# A helical minibinder against a DUF4337 protein

The target was a DUF4337 domain-containing protein from Silvanigrellaceae, possibly just one domain of it. Its binding site ran along a helical surface where isoleucines and leucines alternated with polar and charged side chains.

Target sequence: MEIIEDPTERIKENITHEAVHKSNEKNIMLYAITSAFYAILTATTGLLAGYYSNEAMIEQIKASDQWAYYQSKSIKMNIAESKLEILKSLKLKTDESTLHKVENYKLELASISSDAKEKESNSKLFLKKHVQFAKSVTLFQVAIGMTAFAILTRKRIFWYISMAFAFGGLYFFGLGLF

The 72-residue starting binder: SKNEDEAEKQAALQAVRQVIQAGASPAEVRAEAMKQLDRLAQIDKNVDKDYAEIHAANFAGIKDNNKHFPSN

Here is the predicted structure of the unmutated complex.
């Protein structure tokens, strides 16, 4: 027995299929717009991650320069001490100018060491900020991937997963700022 | 390094002590001491030159690094 299709039922089926098709088109557009927004966040946060990596490297180079300066002054102090010992071995009176040089070198070495350690500390702080922004970029990129998966599978659950990753990205972004 | 600096200090002192142990006259001991003081002065000059070269290289490195990253 052949089933006779009701003309009214055929029209309802066509309206339902068109409504589902248009709903899928709007959802895919939503996922694409969301992905574009995450891409902007990724690019902006990536610039911040690069900036703090650059600042960390600059501070480390400055610290290395201060340690080279420290070594320079340490050698000069040893030279001044050798002069004092040579004068003492000749049983000559201690040169007051050279004694002042040795004391000044000791003060300079302490100052240079303190400055070098400060720059190393600054480098470490900037590197910590870089790491937070790098984590943020990674989570935003995973969010883009989840949005792309929502488009391909047409399942909204992946779009919600992308939002969870985007909020994780914002968390690490906030940690990098403060 | 600190070990190299100490070795140079000991070498200068040893040179003066060796002349004394050899029974050199006071004038000969004084001449050797002045020779070692001149050698130490030249090392001091070379230390300044060496640091100036390192400093210039480090600042060139900072300038080159800034070319590759945007600044805020």
């Amino acid at each position: 027995m052949e089933i006779i299709e009701d003309p009214t039922e055929r029209i309802k089926e066509n309206i339902t299929h068109e409504a589902v098709h248009k709903s899928n088109e709007k959802n895919i557009m939503l996922y694409a717009i969301t992905s574009a927004f995450y891409a902007i966040l990724t690019a902006t946060t990536g610039l911040l991650a690069g900036y703090y990596s650059n600042e960390a490297m600059i501070e480390q180079i400055k610290a290395s320069d201060q340690w080279a300066y420290y070594q320079s002054k340490s050698i000069k102090m040893n030279i001044a001490e050798s002069k004092l010992e040579i004068l003492k071995s000749l049983k000559l009176k201690t040169d007051e100018s050279t004694l002042h040089k040795v004391e000044n070198y000791k003060l300079e070495l302490a100052s240079i060491s303190s400055d070098a350690k400060e720059k190393e500390s600054n480098s470490k702080l900037f590197l910590k900020k870089h790491v937070q922004f790098a984590k943020s970029v990674t989570l935003f990129q995973v969010a883009i991937g989840m949005t792309a998966f929502a488009i391909l599978t047409r399942k909204r659950i992946f779009w919600y997963i992308s939002m969870a990753f985007a909020f994780g990205g914002l968390y690490f972004f906030g940690l990098g700022l403060f | 390094s600190k070990n190299e600096d100490e070795a140079e200090k000991q070498a200068a002192l040893q040179a003066v002590r060796q002349v004394i142990q050899a029974g050199a006259s006071p004038a000969e001991v004084r001449a050797e001491a002045m020779k070692q003081l001149d050698r130490l002065a030249q090392i001091d000059k070379n230390v300044d030159k060496d640091y100036a070269e390192i400093h210039a290289a480090n600042f060139a490195g900072i300038k080159d690094n800034n070319k590759h990253f945007p600044s805020n």

Structures and outcomes alike were computed rather than measured, with each substitution judged by how the interface rated in a predicted complex. Every step altered the binder and was compared with the working design, the best up to that point.

## The central aspartate and its flanks

Step 1 was A33F+Y51K+H55R. Binder A33 had rested against target L90. Binder Y51 and H55 had both hydrogen-bonded to target D65, with the tyrosine also covering target A68, Y69 and S72. Predicted binding was greatly reduced, and no reliable pose emerged. Positive charges might seem to suit an aspartate, but they probably replaced the rings poorly. The bulky phenylalanine could also have been responsible.

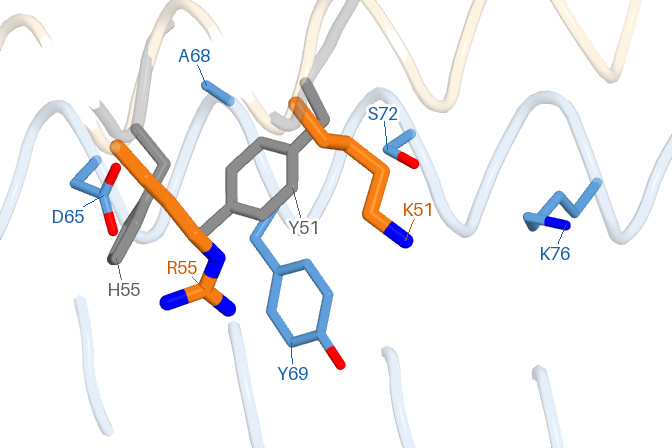
Y51K+H55R laid onto the earlier pose near target D65, A68, Y69 and S72, with old side chains gray, new ones orange and target residues blue. The close-ups each come from a single predicted structure, whose polar contacts are dashed; a bond that most other predictions lack is treated as absent in the text.

In step 2, L40S+D48E+N65R, binder L40 had packed against target I79 and S82, D48 had paired with target K76, and N65 had grazed target N54, M57 and I58. The ranking hardly moved. Serine only brushed target I79, glutamate kept the salt bridge, and arginine lay against target M57. Gains and losses may have balanced, and nothing was carried forward.

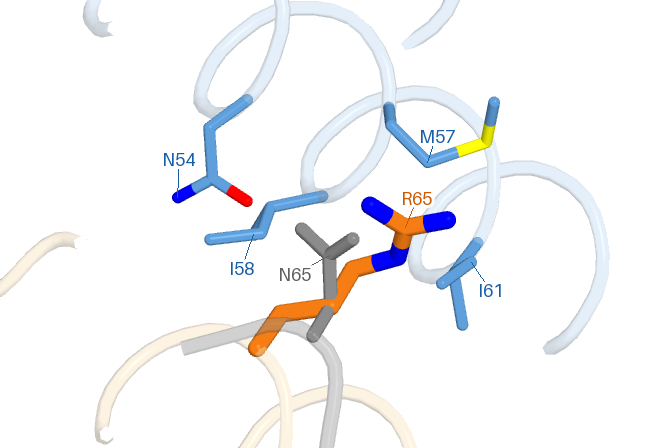
N65R beside target N54, M57, I58 and I61.

Step 3 brought V47L+F69T+P70M. The valine had sat among target S72, I75 and K76, while in the binder's loop the phenylalanine had met target N54 and the proline had skimmed target Y51. This variant ranked worse. Leucine retained only target I75, threonine hydrogen-bonded to target N54, and methionine found no lasting partner. Perhaps the compact valine fitted better, although the loop had also lost an aromatic ring and a stiffening proline.

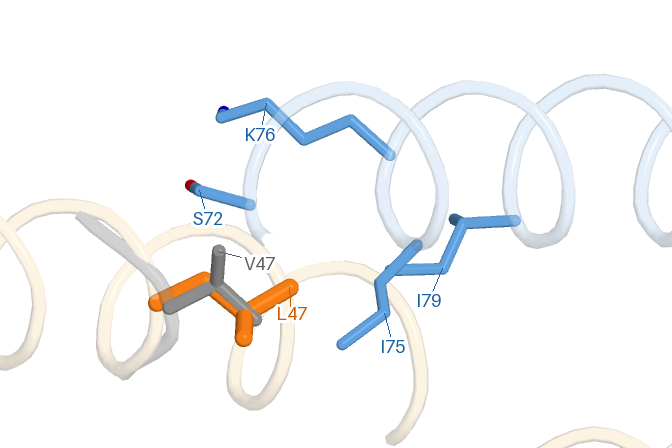
V47L among target S72, I75, K76 and I79.

Step 4 was L13I+D44H+N72H. Binder L13 had touched target E85 and I86, D44 had formed a salt bridge with target K76, and N72 had just reached target Y51. Predicted binding was reduced. Isoleucine kept only target E85, and binder H72 made no steady contact. Binder H44 packed against target K76 and I79 without the salt bridge, a plausible cost of removing a negative charge beside a lysine.

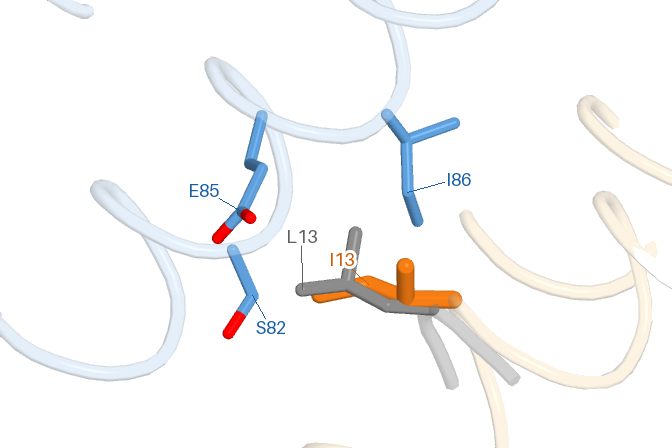
L13I beside target S82, E85 and I86.

Step 5, L13Y+I43T+F69Y, replaced the leucine on target E85 and I86, the isoleucine on target I79 and the phenylalanine on target N54. It ranked far worse, and the binder could not be placed with confidence. Each substitution added a hydroxyl, which can be costly to bury, but no dependable contacts were available to test that explanation.

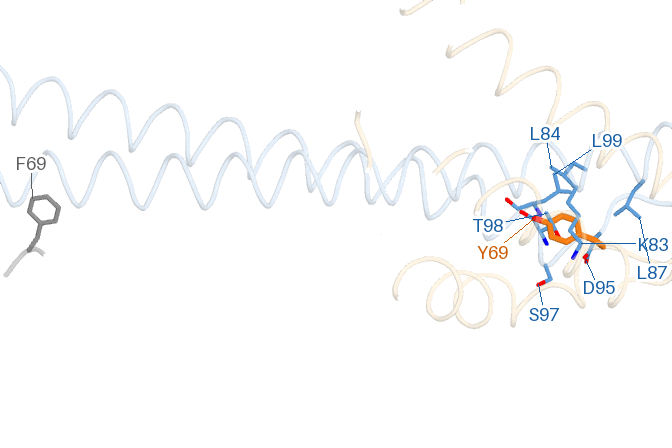
F69Y, with the variant laid onto the earlier pose and target K83, L84, L87 and L99 among the residues drawn.

Step 6 combined L13M+D48E+Y51H. The old residues had supplied packing on target E85 and I86, a salt bridge to target K76, and the ring spanning target D65 to S72. Predicted binding was sharply reduced, leaving the pose uncertain. Since D48E had been tolerated in step 2, suspicion fell on the other two, especially the exchange of tyrosine for a shorter, more polar ring.

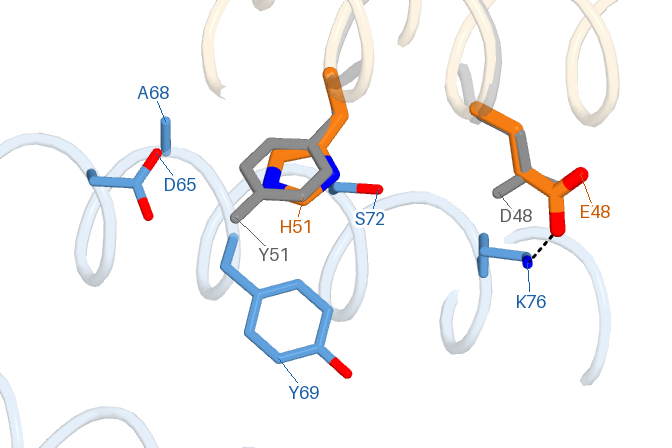
Y51H+D48E near target D65, A68, Y69, S72 and K76.

In step 7, D5K+H55M, binder D5 had leaned on target I75, and H55 had hydrogen-bonded to target D65. The pair ranked far worse and gave no trustworthy arrangement. Either the charge reversal or the placement of nonpolar methionine beside an aspartate might have contributed.

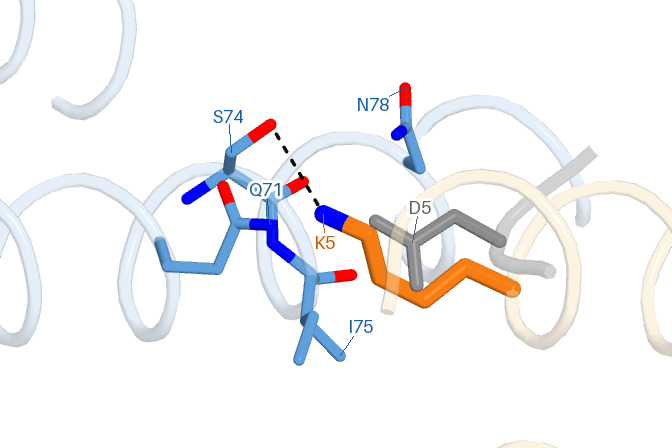
D5K near target Q71, S74, I75 and N78.

Step 8, L13N+L37P, altered a leucine in each binder helix. Both had touched target I86, with L13 also meeting target E85 and L37 target K83. Predicted binding was greatly reduced, with no convincing pose. Proline probably disturbed the second helix, while asparagine offered little hydrophobic surface to the target's isoleucine.

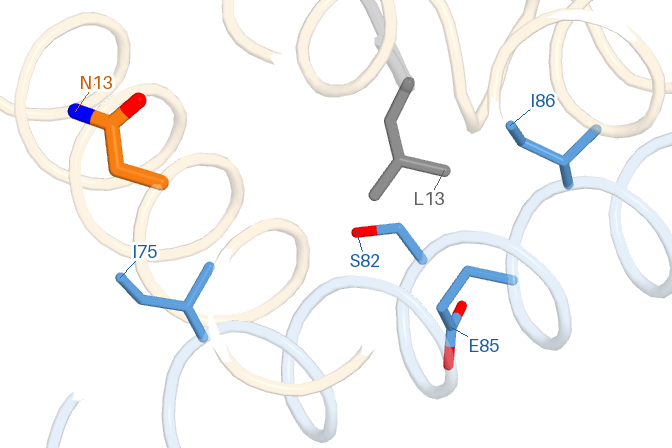
L13N laid onto the earlier pose, with target S82, E85 and I86.

Step 9 was D5K+N58L. Binder D5 had touched target I75, while N58 had packed against target I61 and hydrogen-bonded to target D65. The variant ranked worse. Lysine scarcely reached target I75, and leucine covered target I61, S64 and D65 without a hydrogen bond. The aspartate may have needed its polar partner, though D5K, shared with step 7, was also a suspect.

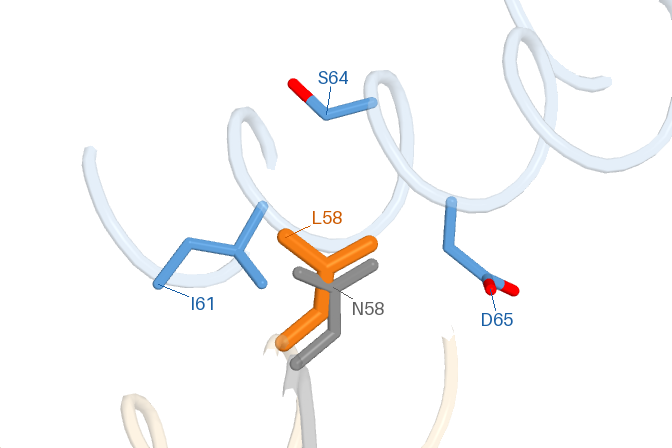
N58L beside target I61, S64 and D65.

## The two ends of the site

In step 10, E6Q+L13M+I62V, binder E6 had lacked a steady partner, L13 had met target E85 and I86, and I62 had covered target I58, I61 and K62. Predicted binding was essentially unchanged, so the start remained the working design. Glutamine stayed free, methionine preserved the leucine's contacts, and valine held only target I61. Similar hydrophobic side chains seemed acceptable here, which made Y51H the likelier problem in step 6.

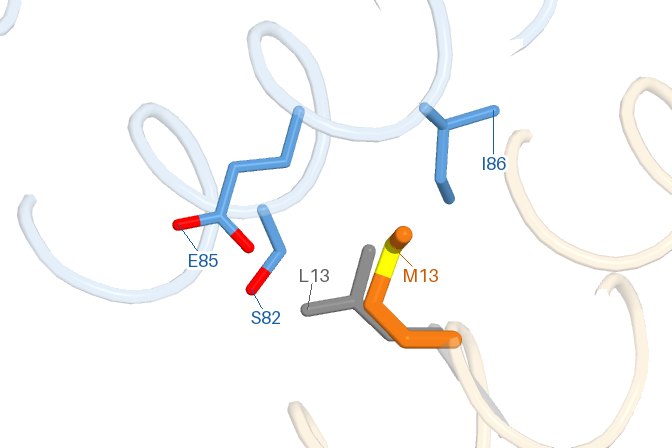
L13M beside target S82, E85 and I86.

Step 11 was F59M+N65L. Both old residues had made only glancing contact, the phenylalanine with target D65 and the asparagine with target N54, M57 and I58. Predicted binding improved, and this became the working design. Methionine remained marginal, but leucine packed against target N54, M57 and I58, with a backbone hydrogen bond to the first. Binder F69 also gained target Y51. Closer seating of this end may have helped, but neither substitution was tested alone.

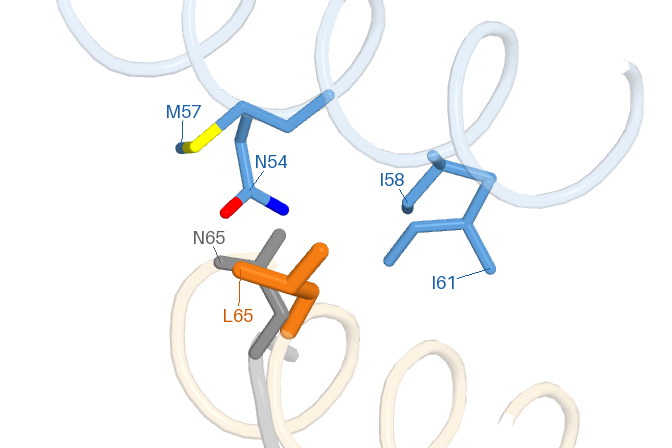
N65L beside target N54, M57, I58 and I61.

Step 12 introduced K9Q+L13V+N66H. The lysine had touched target S82, the leucine target E85 and I86, and the asparagine, faintly, target N54 and I58. It ranked better, and all three substitutions were carried forward. Glutamine lay against target N78 and I79, valine against target S82 and E85, and histidine against target I58. Elsewhere, binder I20, V29 and L40 picked up target S89, L90 and S82 respectively, suggesting a benefit spread along the interface.

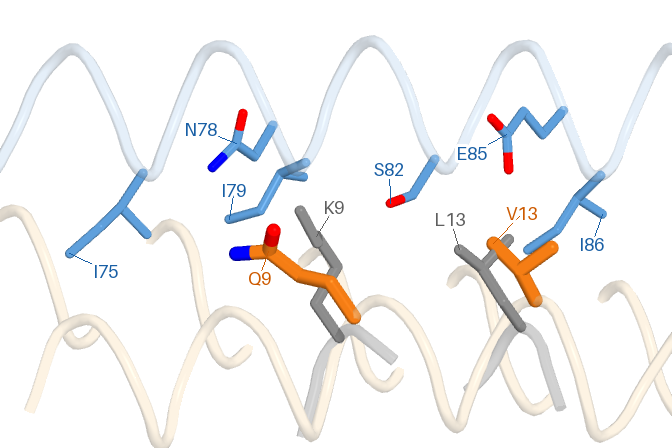
K9Q+L13V near target N78, I79, S82, E85 and I86.

In step 13, L40I+D44P+L65I, binder L40 had rested on target S82, D44 had paired with target K76, and L65 had covered target N54, M57 and I58. Predicted binding was reduced. Binder I40 shifted to target I79, proline lost the salt bridge, and I65 kept its packing without the backbone hydrogen bond. As in step 4, removing the aspartate was a plausible cause, here compounded by putting proline in a helix.

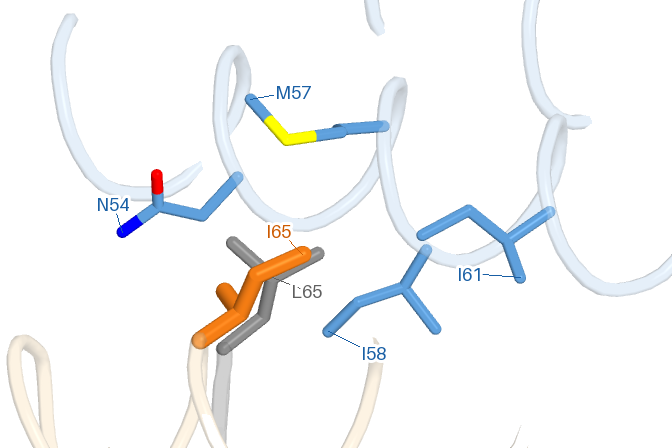
L65I beside target N54, M57, I58 and I61.

Step 14, E8Q+V19A+L65Q, changed two residues with no stable target contact, along with the leucine on target N54, M57 and I58. It ranked level with the working design, which was retained. Binder Q8 and A19 stayed unengaged, while Q65 lost target N54 but kept the other two. Apparently a polar side chain with some carbon surface could serve there too.

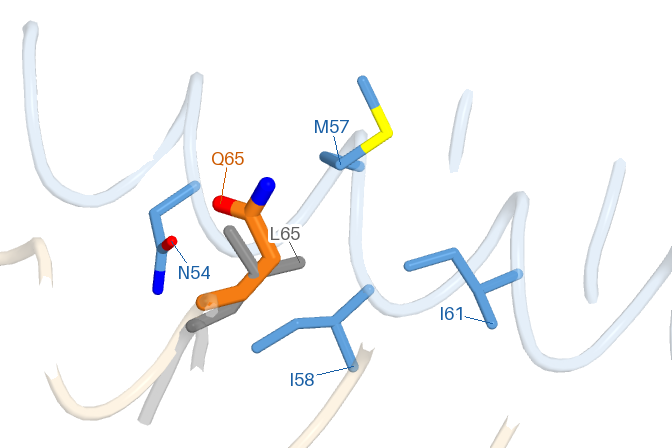
L65Q beside target N54, M57, I58 and I61.

## Along the binder's paired helices

Step 15 was L40Y+Y51V. The leucine had touched target S82, and the tyrosine had engaged target D65, A68, Y69 and S72. The result ranked worse. Binder Y40 spread across target I79, S82 and K83, but V51 reached only target S72. The lost ring and its hydrogen bond probably outweighed the added packing, consistent with steps 1 and 6.

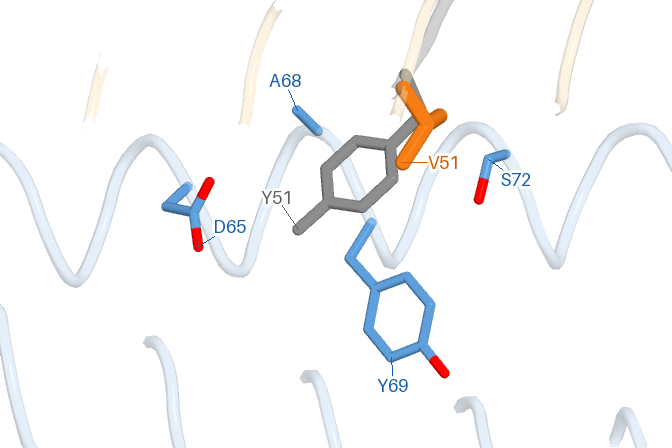
Y51V near target D65, A68, Y69 and S72.

Step 16, K2L+Q9R+V13L, lay entirely in the binder's first helix. The lysine had touched target Q71 and I75, the glutamine target N78 and I79, and the valine target S82 and E85. Predicted binding improved, giving a new working design. Those contacts survived, while binder L2 added target S72, R9 hydrogen-bonded to target S82, and L13 regained target I86. Binder N3 and E6 also formed hydrogen bonds to target Q71 and N78 respectively. Together, the substitutions seemed to seat this helix more fully.

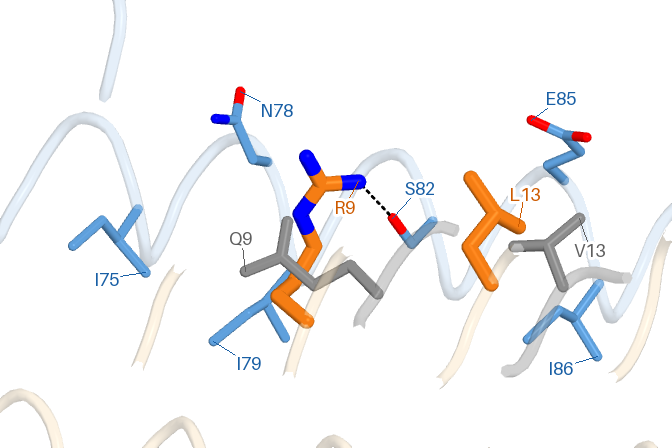
Q9R+V13L near target N78, I79, S82, E85 and I86.

In step 17, I62V+L65N, the isoleucine had covered target I58, I61 and K62, and the leucine target N54, M57 and I58. Predicted binding was about unchanged, and neither substitution was kept. Both replacements preserved those contacts, including the backbone hydrogen bond to target N54. Leucine therefore seemed dispensable in this setting, a caution against giving it sole credit for step 11.

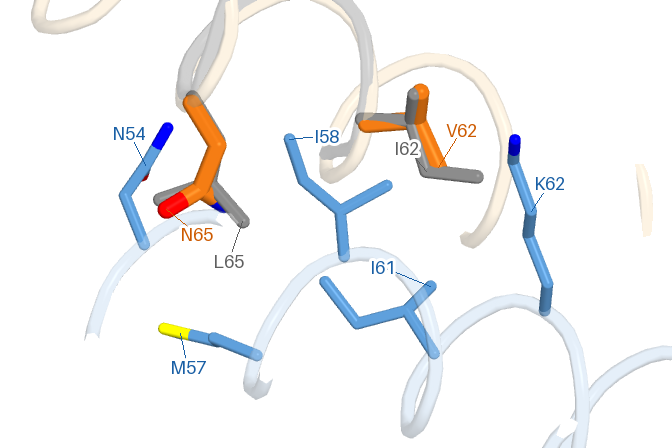
L65N+I62V beside target N54, M57, I58, I61 and K62.

Step 18 was R9S+R17Y+H55K. Binder R9 had packed against target N78 and I79 and hydrogen-bonded to target S82, R17 had formed a salt bridge with target E85, and H55 had hydrogen-bonded to target D65. The ranking stayed much the same, and the working design stood. Serine kept target I79, tyrosine hydrogen-bonded to target E85, and lysine only grazed target D65. The thinner contacts did not explain the steady result.

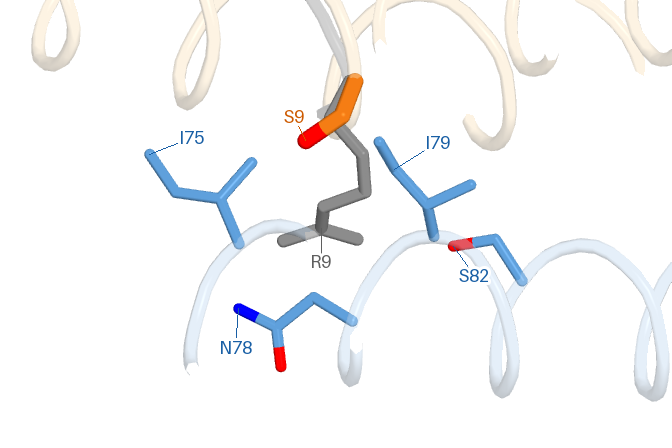
R9S near target I75, N78, I79 and S82.

## The interface as a whole

The best design came from step 16 and ranked far better than the start, with a confidently predicted interface. It carried K2L+K9R+F59M+N65L+N66H, position 13 having returned to leucine.

Its sequence: SLNEDEAERQAALQAVRQVIQAGASPAEVRAEAMKQLDRLAQIDKNVDKDYAEIHAANMAGIKDLHKHFPSN

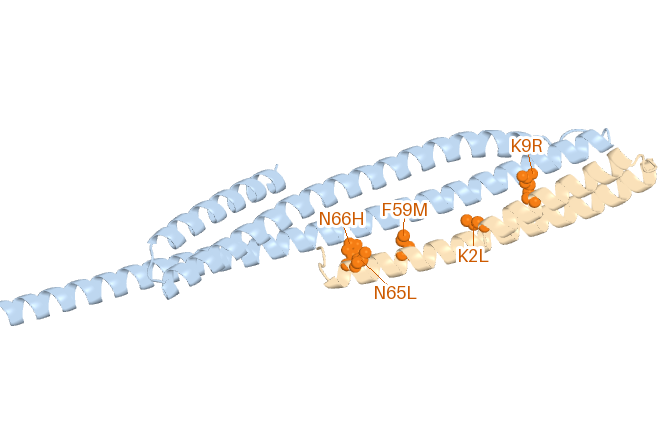
The whole final complex, with the target pale blue, the binder pale orange and side chains that differ from the start as orange spheres.

So what did this target want? Because substitutions always came in groups, the preferences at single positions remained inferences. At the center, the predictions favored tyrosine at binder position 51, lying across target A68, Y69 and S72 and hydrogen-bonding to target D65. Binder N58 and H55 gave that aspartate further polar partners, although lysine was tolerated at 55. Nearby, the favored designs kept acidic side chains at binder positions 44 and 48 for target K76, and a compact valine at 47.

Along target I75, I79, I86 and L90, the predictions favored nonpolar cover from binder L2, L13, A33, L37, L40 and I43, edged by hydrogen bonds from the first helix. The opposite end, around target M57, I58 and I61, was fairly permissive, accepting isoleucine or valine at binder position 62 and leucine, glutamine or asparagine at 65. The changes to avoid, going by the combinations that ranked worse, were replacing binder Y51, removing the charge at 44, putting lysine at 5, placing tyrosine or asparagine at 13, and introducing proline into the second helix.